The target is an Actinomycetota protein annotated as a daunorubicin resistance ATP-binding protein DrrA1-3-like C-terminal domain-containing protein.

Target sequence: MLFLDEPTTGLDPRSRLGMWDVISELVAAGSTLLLTTQYLEEADHLASRIAVIDHGKVIALGTSDDLKNQVGGERLELTVSTPADIDSARSALSSLASGEISVDEPARRLTVPVTGGASALMESLRRLDAEAVKVLDVGLRRPSLDDVFLTLTGHAAEEEKAS

Starting binder, an 80-residue minibinder: GGYFAFIFFVNGEARVPPGRAEDSEEEIYRGLAEAAAMFLAEIEDDEEAEEEAEEFAEYFKEIDEELYEEFVELFEELRQ

The two are predicted to dock like this:
């Protein structure tokens, strides 16, 4: 049994990938690993099972897919052309959201929890056009582990993911 | 094969790694013990589950006798 506390924290992207390979080889060789990390991509890539711990209690347990299915719904992601449009976009989309809208300011990206699939996407574009907000990219996606974290804790996900 | 378990720590207001927050060490280790007991209880092979549980029990016992007792109690409860 091996306990790895934050094994890739502080590594550059290439070194992190190398460490992931080493970890995967240990598991394949029959080692039991218990790993902690703040990098949700690391959990999604490596983990057979995930536990979310809050104040000494396990508040969620399952595979990555189990946890993502538990939160459900879709996520509407939009990139606006200028940082100045972020507040206008958030306001215009607030009544469409089924939960808290999260914003990645450096990337000018909004993530809006929605239901209704294509209808929600079309309505969002209509509202942003009415506010003269230029959208550079838009898409619908399934929940990520970041979305799971936000939903279970009520907190925004880690602002930066390692890459 | 091997087993791979993954743990997040959440400290009330924000997601934090165990080594970065001024969390109670007791909260950190208690969460680890609970997660370990739950993962090990899912192992179908009774002999394998017991072997892994013995390794984890020794690890927790070196940290704190109460933590060891909590881990063992939870593991046995979940195997019922």
């Amino acid at each position: 049994m091996l306990f790895l506390d934050e094994p890739t924290t502080g590594l550059d992207p290439r070194s992190r990938l190398g460490m992931w390979d080493v970890i995967s080889e240990l598991v394949a060789a029959g080692s039991t690993l218990l790993l902690t990390t703040q990098y949700l991509e690391e959990a999604d890539h490596l983990a057979s099972r995930i536990a979310v711990i809050d104040h000494g209690k396990v508040i969620a347990l399952g595979t990555s897919d189990d946890l993502k299915n538990q939160v459900g719904g879709e996520r509407l992601e939009l990139t606006v052309s200028t940082p100045a449009d972020i507040d206008s976009a958030r306001s215009a989309l607030s009544s469409l959201a089924s939960g808290e809208i999260s914003v990645d300011e450096p990337a000018r990206r909004l993530t809006v929890p929605v239901t209704g699939g294509a209808s929600a996407l079309m309505e969002s574009l209509r509202r942003l056009d009415a506010e003269a907000v230029k959208v550079l990219d838009v898409g619908l996606r399934r929940p990520s582990l970041d979305d799971v974290f936000l939903t279970l804790t009520g907190h925004a996900a880690e602002e930066e993911k390692a890459s | 094969g091997g087993y791979f378990a993954f743990i997040f720590f959440v400290n009330g207001e924000a997601r934090v790694p165990p080594g970065r927050a001024e969390d109670s060490e007791e909260e950190i280790y208690r969460g680890l013990a609970e997660a370990a007991a739950m993962f090990l209880a899912e192992i179908e092979d009774d002999e394998e589950a017991e072997e892994e549980a013995e390794e984890f029990a020794e690890y927790f016992k070196e940290i704190d006798e109460e933590l060891y007792e909590e881990f063992v109690e939870l593991f046995e409860e979940l195997r019922q």

All structures and binding effects described here come from prediction, and none has been measured.

Against the starting design, the first mutant, E13D with E34S, likely ties on binding. These mutations shorten an acidic loop residue and remove a charge from the binder's first helix. Neither version settles into a reliable pose, so there are no contacts to interpret, and the start remains the working design.

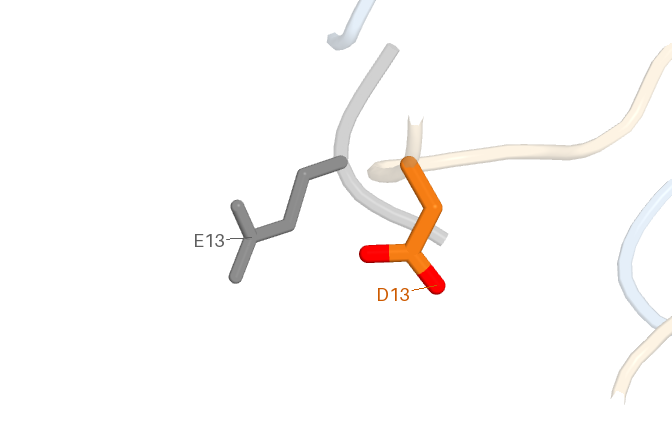
E13D, with the old binder overlaid on the new pose and no target residue near enough to draw; close-ups show old side chains in gray, new ones in orange and target residues in blue. Throughout, dashed lines are the polar contacts of just the one model drawn; the description keeps to bonds found in a majority of the models.

If G2K, Y3V and I28Y are tested together, they should come out ahead of the working design. A defined pose appears, with the binder's first strand pairing with target strands. Its Lys2 makes a backbone hydrogen bond to target Leu33, while its Val3 bonds to the backbone of target Ser48 and Arg49 and nestles among Val27, Leu33, Leu35, Leu46 and Ala47. Valine favors strands and suits such hydrophobic surroundings, though the credit cannot be divided. The binder's helical Tyr28 only grazes target Phe3, Asp5 and Thr36. All three mutations are kept.

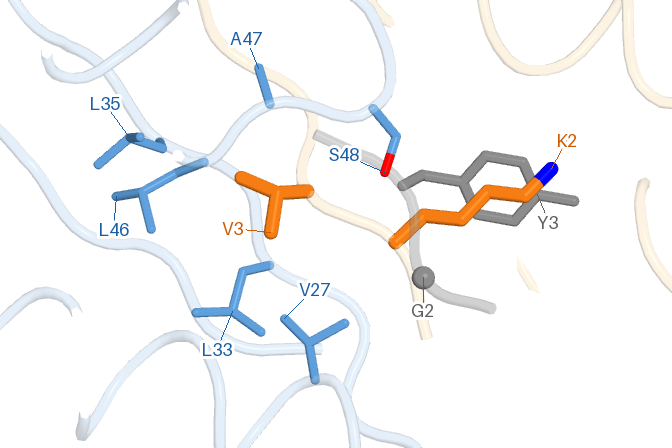
Y3V and G2K near target Val27, Leu33, Leu35, Leu46, Ala47 and Ser48, with the old binder overlaid on the new pose.

The P17L, Y59R mutant is predicted to bind about as well as the working design. Binder loop position 17 is marginal with either side chain. In the second helix, arginine at 59 keeps the tyrosine's contact with target Phe3, perhaps through its aliphatic stem, but loses Met1. Neither mutation is retained.

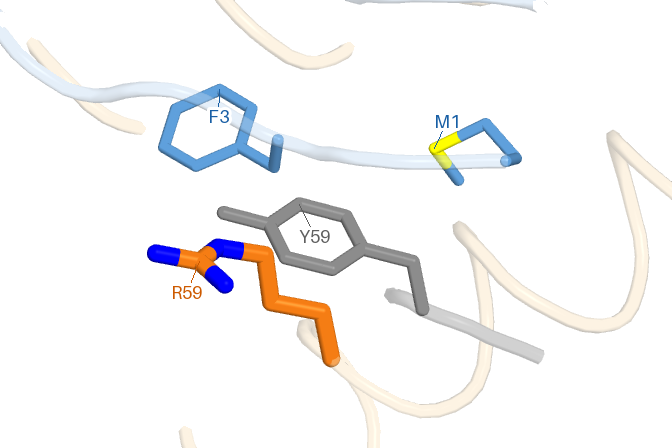
Y59R beside target Met1 and Phe3.

Under D23V and F39M, predicted affinity goes up, and this becomes the working design. The contacts do not explain why. Binder loop position 23 has no lasting target contact before or after, and Met39, in the binder's first helix, covers the same target residues as the phenylalanine: Arg49, Ile50, Ala51 and Leu61.

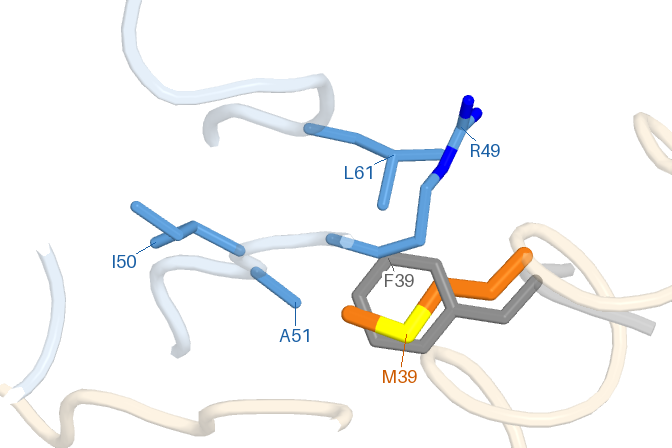
F39M beside target Arg49, Ile50, Ala51 and Leu61.

For F9Y, V16H, E27V and A35L, the computed call is that binding is down. Just past the binder's strand, Tyr9 keeps the backbone bond to target Ile53 but gives up the phenylalanine's contacts with Val52, Ile59 and Leu152, possibly because the hydroxyl fits poorly there. The binder's His16 brushes target Phe149, and its Val27 still meets His55. Its Leu35 trades target Ile53 for Leu34 and Ala51, while the same helix loses touch with Leu61. The mutant is dropped.

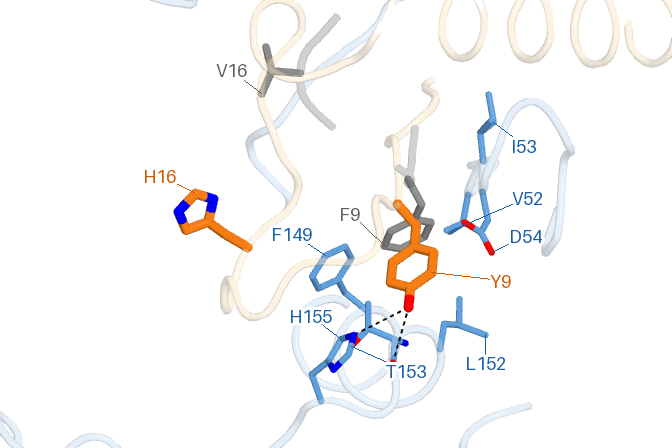
F9Y and V16H with target Val52, Ile53, Asp54, Phe149, Leu152 and His155.

Against the working design, V3Y with F4Y and A14G likely ties. The binder's Tyr3 reaches additional hydrophobic target residues, Ile23, Val27 and Leu33, but loses the backbone bond to Arg49. Its Tyr4 keeps the strand pairing and adds target Thr32 and Leu34, while its Gly14 has less contact with Phe149 than the alanine had. Evidently position 3 can accommodate a ring, so valine is not essential to the pose. The working design stands.

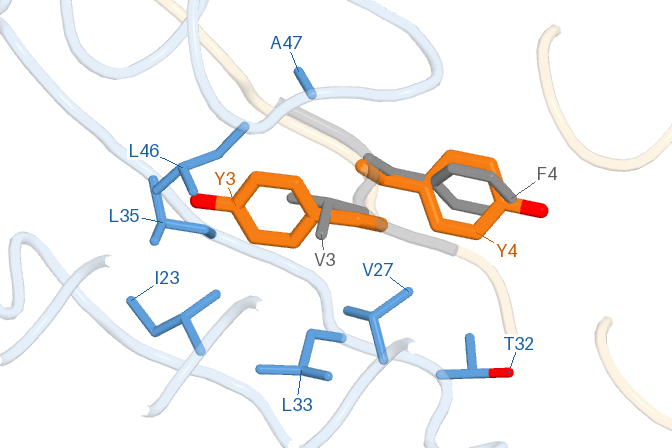
V3Y and F4Y with target Ile23, Val27, Thr32, Leu33, Leu35, Leu46 and Ala47.

Tested together, F9T, V10N, I43E and Y59F should come out ahead. The binder's Thr9 sheds much of the ring's hydrophobic contact but retains the backbone bond to target Ile53, and its neighbor Ile7 now reaches target Val52. Binder loop residues Asn10 and Glu43 only skim the target, at Asp54 and His55 and at Arg49, respectively. The binder's Phe59 adds target Leu34 to Met1 and Phe3, a greasy patch that plausibly suits a ring without a hydroxyl. The whole set is carried forward.

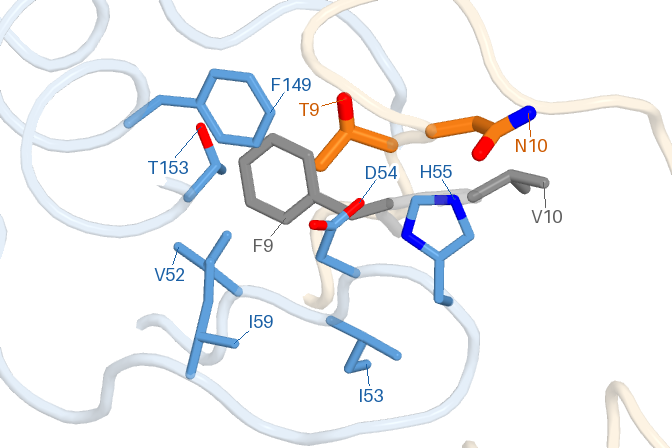
F9T and V10N with target Val52, Ile53, Asp54, His55, Ile59 and Phe149.

The T9R, R15S mutant is judged equivalent in predicted binding and is not kept. The binder's Arg9 preserves the backbone bond and forms a salt bridge with target Asp146, while the serine at loop position 15 forfeits salt bridges to target Asp5 and Glu6. The gain and loss may simply cancel.

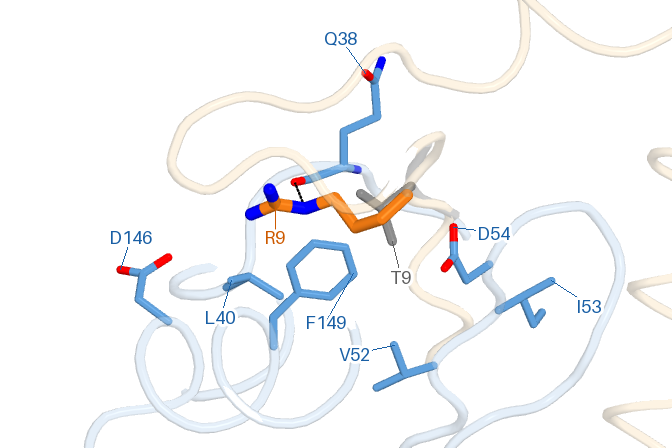
T9R with target Val52, Ile53, Asp54, Asp146 and Phe149.

Under A5P, F8L, E55K and F56L, modelled affinity goes down, so the working design stays. Proline has no amide hydrogen to donate, and in the middle of the binder's strand it loses the alanine's backbone bonds to target Arg49 and Ala51. The binder's Leu8 still touches target Thr36 and Ile53 but no longer bonds to Thr37. In its second helix, Lys55 keeps a hydrogen bond to target Thr32, and Leu56 still contacts Met1 and Leu34. Broken strand pairing is the likeliest cause.

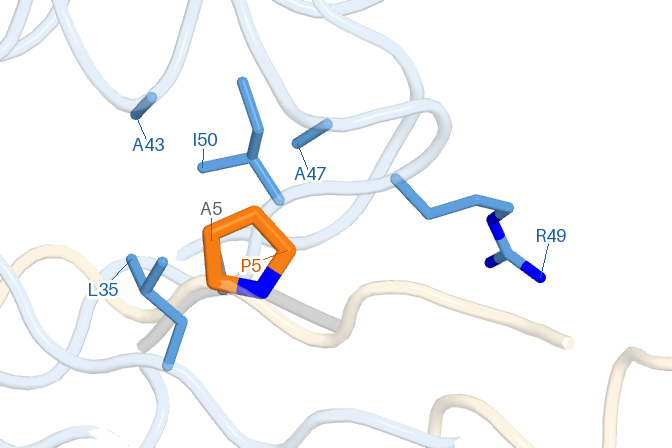
A5P with target Leu35, Ala43, Ala47, Arg49 and Ile50.

For F8M, N11S, Y28A and A35R, the prediction is that binding is sharply down, and the mutant is discarded. No reliable pose survives. Previously, the binder's Phe8 and Ala35 both lay against target Ile53, its Asn11 met His55, and its Tyr28 lightly touched Phe3, Asp5 and Thr36. Putting a long, charged arginine into the alanine's hydrophobic spot is a plausible culprit, but so is removing two aromatic rings.

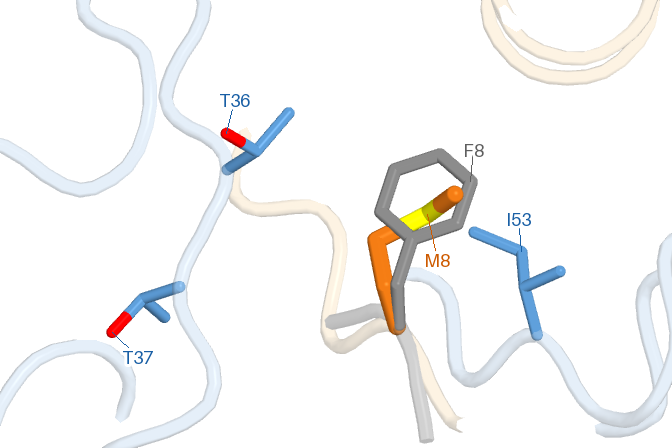
F8M with target Thr36, Thr37 and Ile53.

Against the working design, N10A with G12P likely loses and is set aside. In the binder's loop, Ala10 gains a backbone hydrogen bond to target His55, while Pro12 loses the glycine's faint contact with Phe149. The binder's Ile7 also slips off target Val52. Proline may restrict a turn that needs glycine's freedom, although these small contact changes do not settle it.

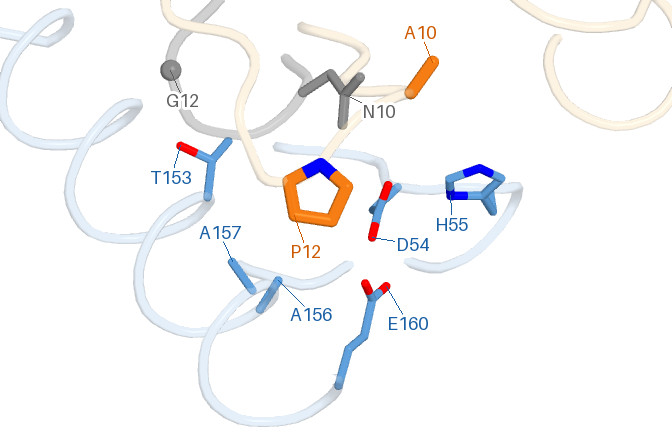
G12P and N10A near target Asp54, His55, Thr153 and Ala156, with the old binder overlaid on the new pose.

A mutant carrying G1L, E34V, E43N and F56W should come out far behind. The pose again becomes uncertain, and nothing is kept. The binder's Gly1 had a backbone bond to target Val27, and its Phe56 sat against Met1 and Leu34, so added bulk at either site could crowd the fit. Its Glu34 and Glu43 had only glancing contacts, with target Gly56 and Arg49.

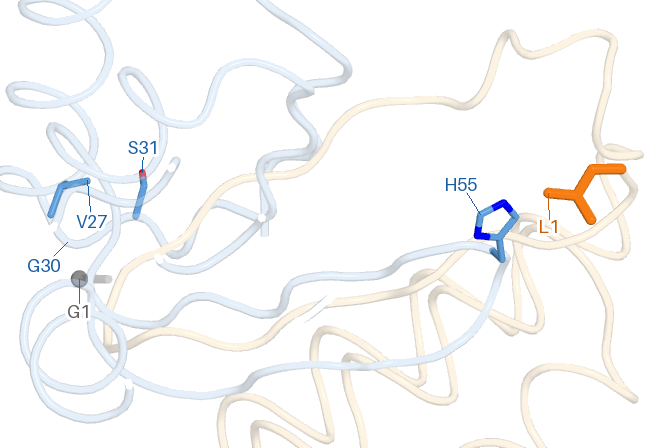
G1L near target Val27, Gly30, Ser31 and His55, with the mutant overlaid on the earlier design's pose.

The K2L, F6Y, L32F mutant is predicted to bind far worse and is rejected. The start of the binder's strand frays: position 2 loses its backbone bond to target Ser31 and its contact with Ser48, and Gly1 lets go of target Val27. The binder's Tyr6 stays paired but exchanges target Leu34 for Thr36, while its helical Phe32 adds target Phe3. A hydroxyl and an extra ring near Leu34 may disturb the packing, though no mutation is isolated.

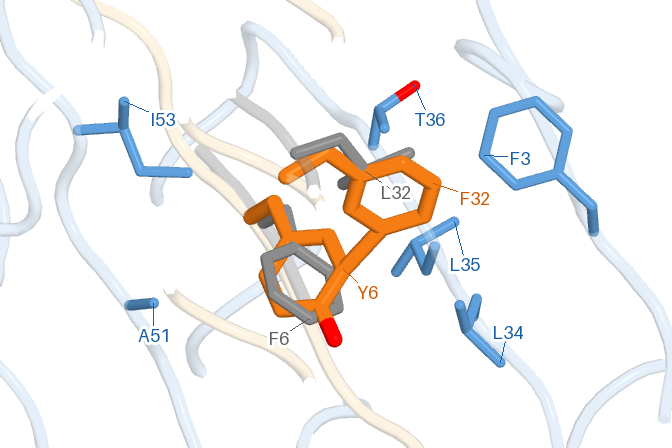
F6Y and L32F with target Phe3, Leu34, Leu35, Thr36, Ala51 and Ile53.

Under V3F, A5V, I7Y and R15L, expected affinity falls steeply, and the working design is unchanged. All three strand mutations add bulk on one face while largely preserving the pairing. The binder's Phe3 and Val5 touch more of the target, but its Tyr7 leaves the isoleucine's site at target Ala43, Ile50 and Val52 for Thr37, Gln38 and Phe149. Its Leu15 loses the salt bridges to target Asp5 and Glu6. Since mutants with tyrosine at 3 or serine at 15 tied, I suspect position 7 or cumulative crowding.

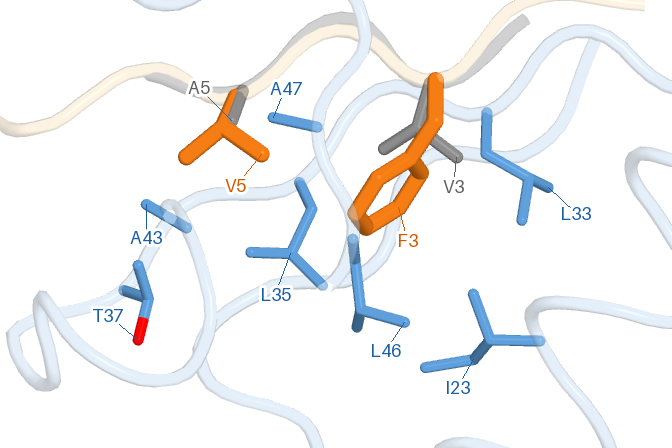
V3F and A5V with target Ile23, Leu33, Leu35, Ala43, Leu46 and Ala47.

For F4Y, A14G, L32I and M39F, the computed call is that binding is up, giving a new working design. The binder's Tyr4 adds target Leu34, and its Gly14 trades contact with Gln38 for a backbone bond to His155. In its first helix, Ile32 shifts from target Leu34 to Phe3, and the restored Phe39 reaches Leu61, which the methionine had lost along the way. F4Y and A14G earlier tied alongside V3Y, and F39M belonged to a winner, so these effects may depend on context.

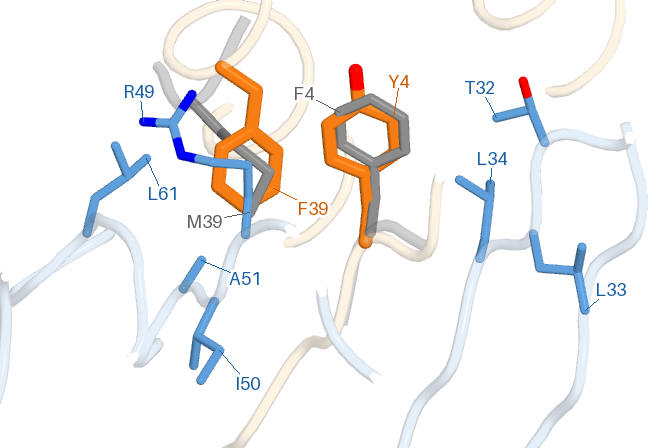
F4Y and M39F with target Thr32, Leu34, Arg49, Ile50, Ala51 and Leu61.

Against the working design, E27S, Y28F, I32E and F59L together likely lose by a wide margin and are dropped. The binder's Tyr28 had come to hydrogen-bond with target Asp5 and Thr36, which phenylalanine cannot do. Its Glu32 bonds to Thr36 but puts a charge against target Phe3. Its Ser27 loses target His55, and its Leu59 retreats from Phe3 and Leu34 to Met1. Much of the damage probably lies in poorer coverage of the Phe3 patch.

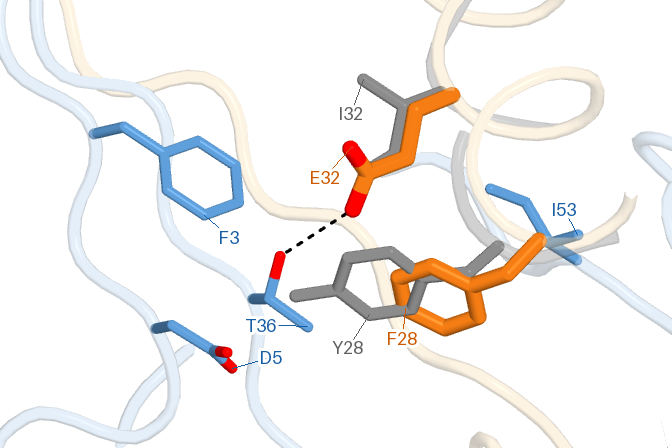
Y28F and I32E with target Phe3, Asp5, Thr36 and Ile53.

If K2R, T9F, E34S and F39L are tested, they should come out behind, so none is adopted. The binder's Arg2 loses the backbone bond to target Ser31 and brings its positive charge near Arg49. Its Phe9 regains target Val52 and Ile59 but sacrifices the threonine's hydrogen bond to Asp54. Its Ser34 loses the glutamate's contact with target Lys57 and bond to the Val58 backbone, while its Leu39 keeps the same partners. The added hydrophobic contact apparently fails to offset the polar losses.

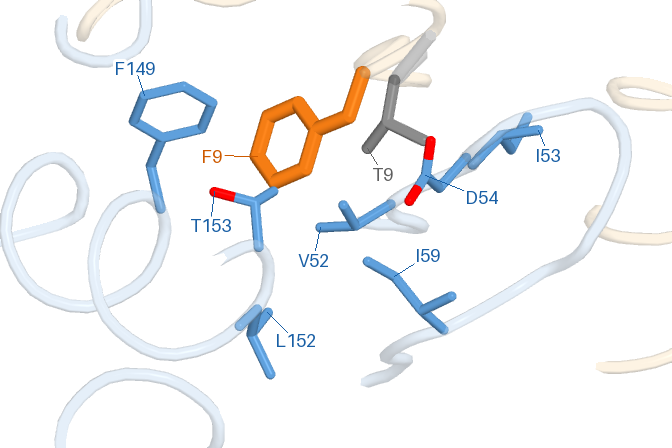
T9F with target Val52, Ile53, Asp54, Ile59, Phe149 and Thr153.

The best design is therefore the one that acquired F4Y, A14G, L32I and M39F. It has a confidently modelled interface and is predicted to bind far better than the start.

Final sequence: GKVYAFIFTNNGEGRVPPGRAEVSEEEYYRGIAEAAAMFLAEEEDDEEAEEEAEEFAEFFKEIDEELYEEFVELFEELRQ

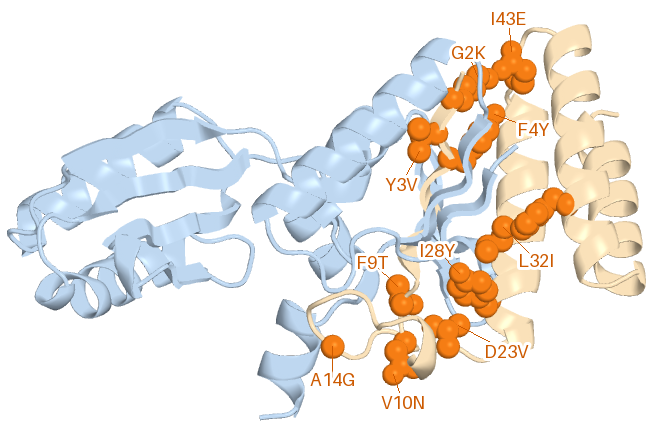
The final complex, with the target pale blue, the binder pale orange and side chains that differ from the start as orange spheres.

The predictions favor a binder whose first strand pairs on both edges, with target Ser31 to Thr37 on one side and Ser48 to Ile53 on the other. One face of that strand takes compact hydrophobic side chains, Val3, Ala5 and Ile7, although position 3 tolerates tyrosine. The other carries aromatic Tyr4, Phe6 and Phe8. At its ends, the favored binder residues are Gly1, Lys2 and a small, polar Thr9, followed by a loop with Gly12 and Gly14 whose backbone bonds to target His155.

The binder's helices do best covering the target's Met1, Phe3 and Leu34 patch with hydrophobic Ile32, Phe56 and Phe59, and its Ile50 and Leu61 region with phenylalanine or methionine at 39. Binder Tyr28 and Glu34 supply hydrogen bonds, and its Arg20 and Glu42 form salt bridges with target Asp5 and Arg49, respectively. Because mutations came in groups, individual preferences remain inferences, but the predictions argue against proline in the strand or at 12, extra bulk at 1, 7, 35 or 56, charge at 32 or 35, and trading hydrogen bonds for more hydrophobic contact.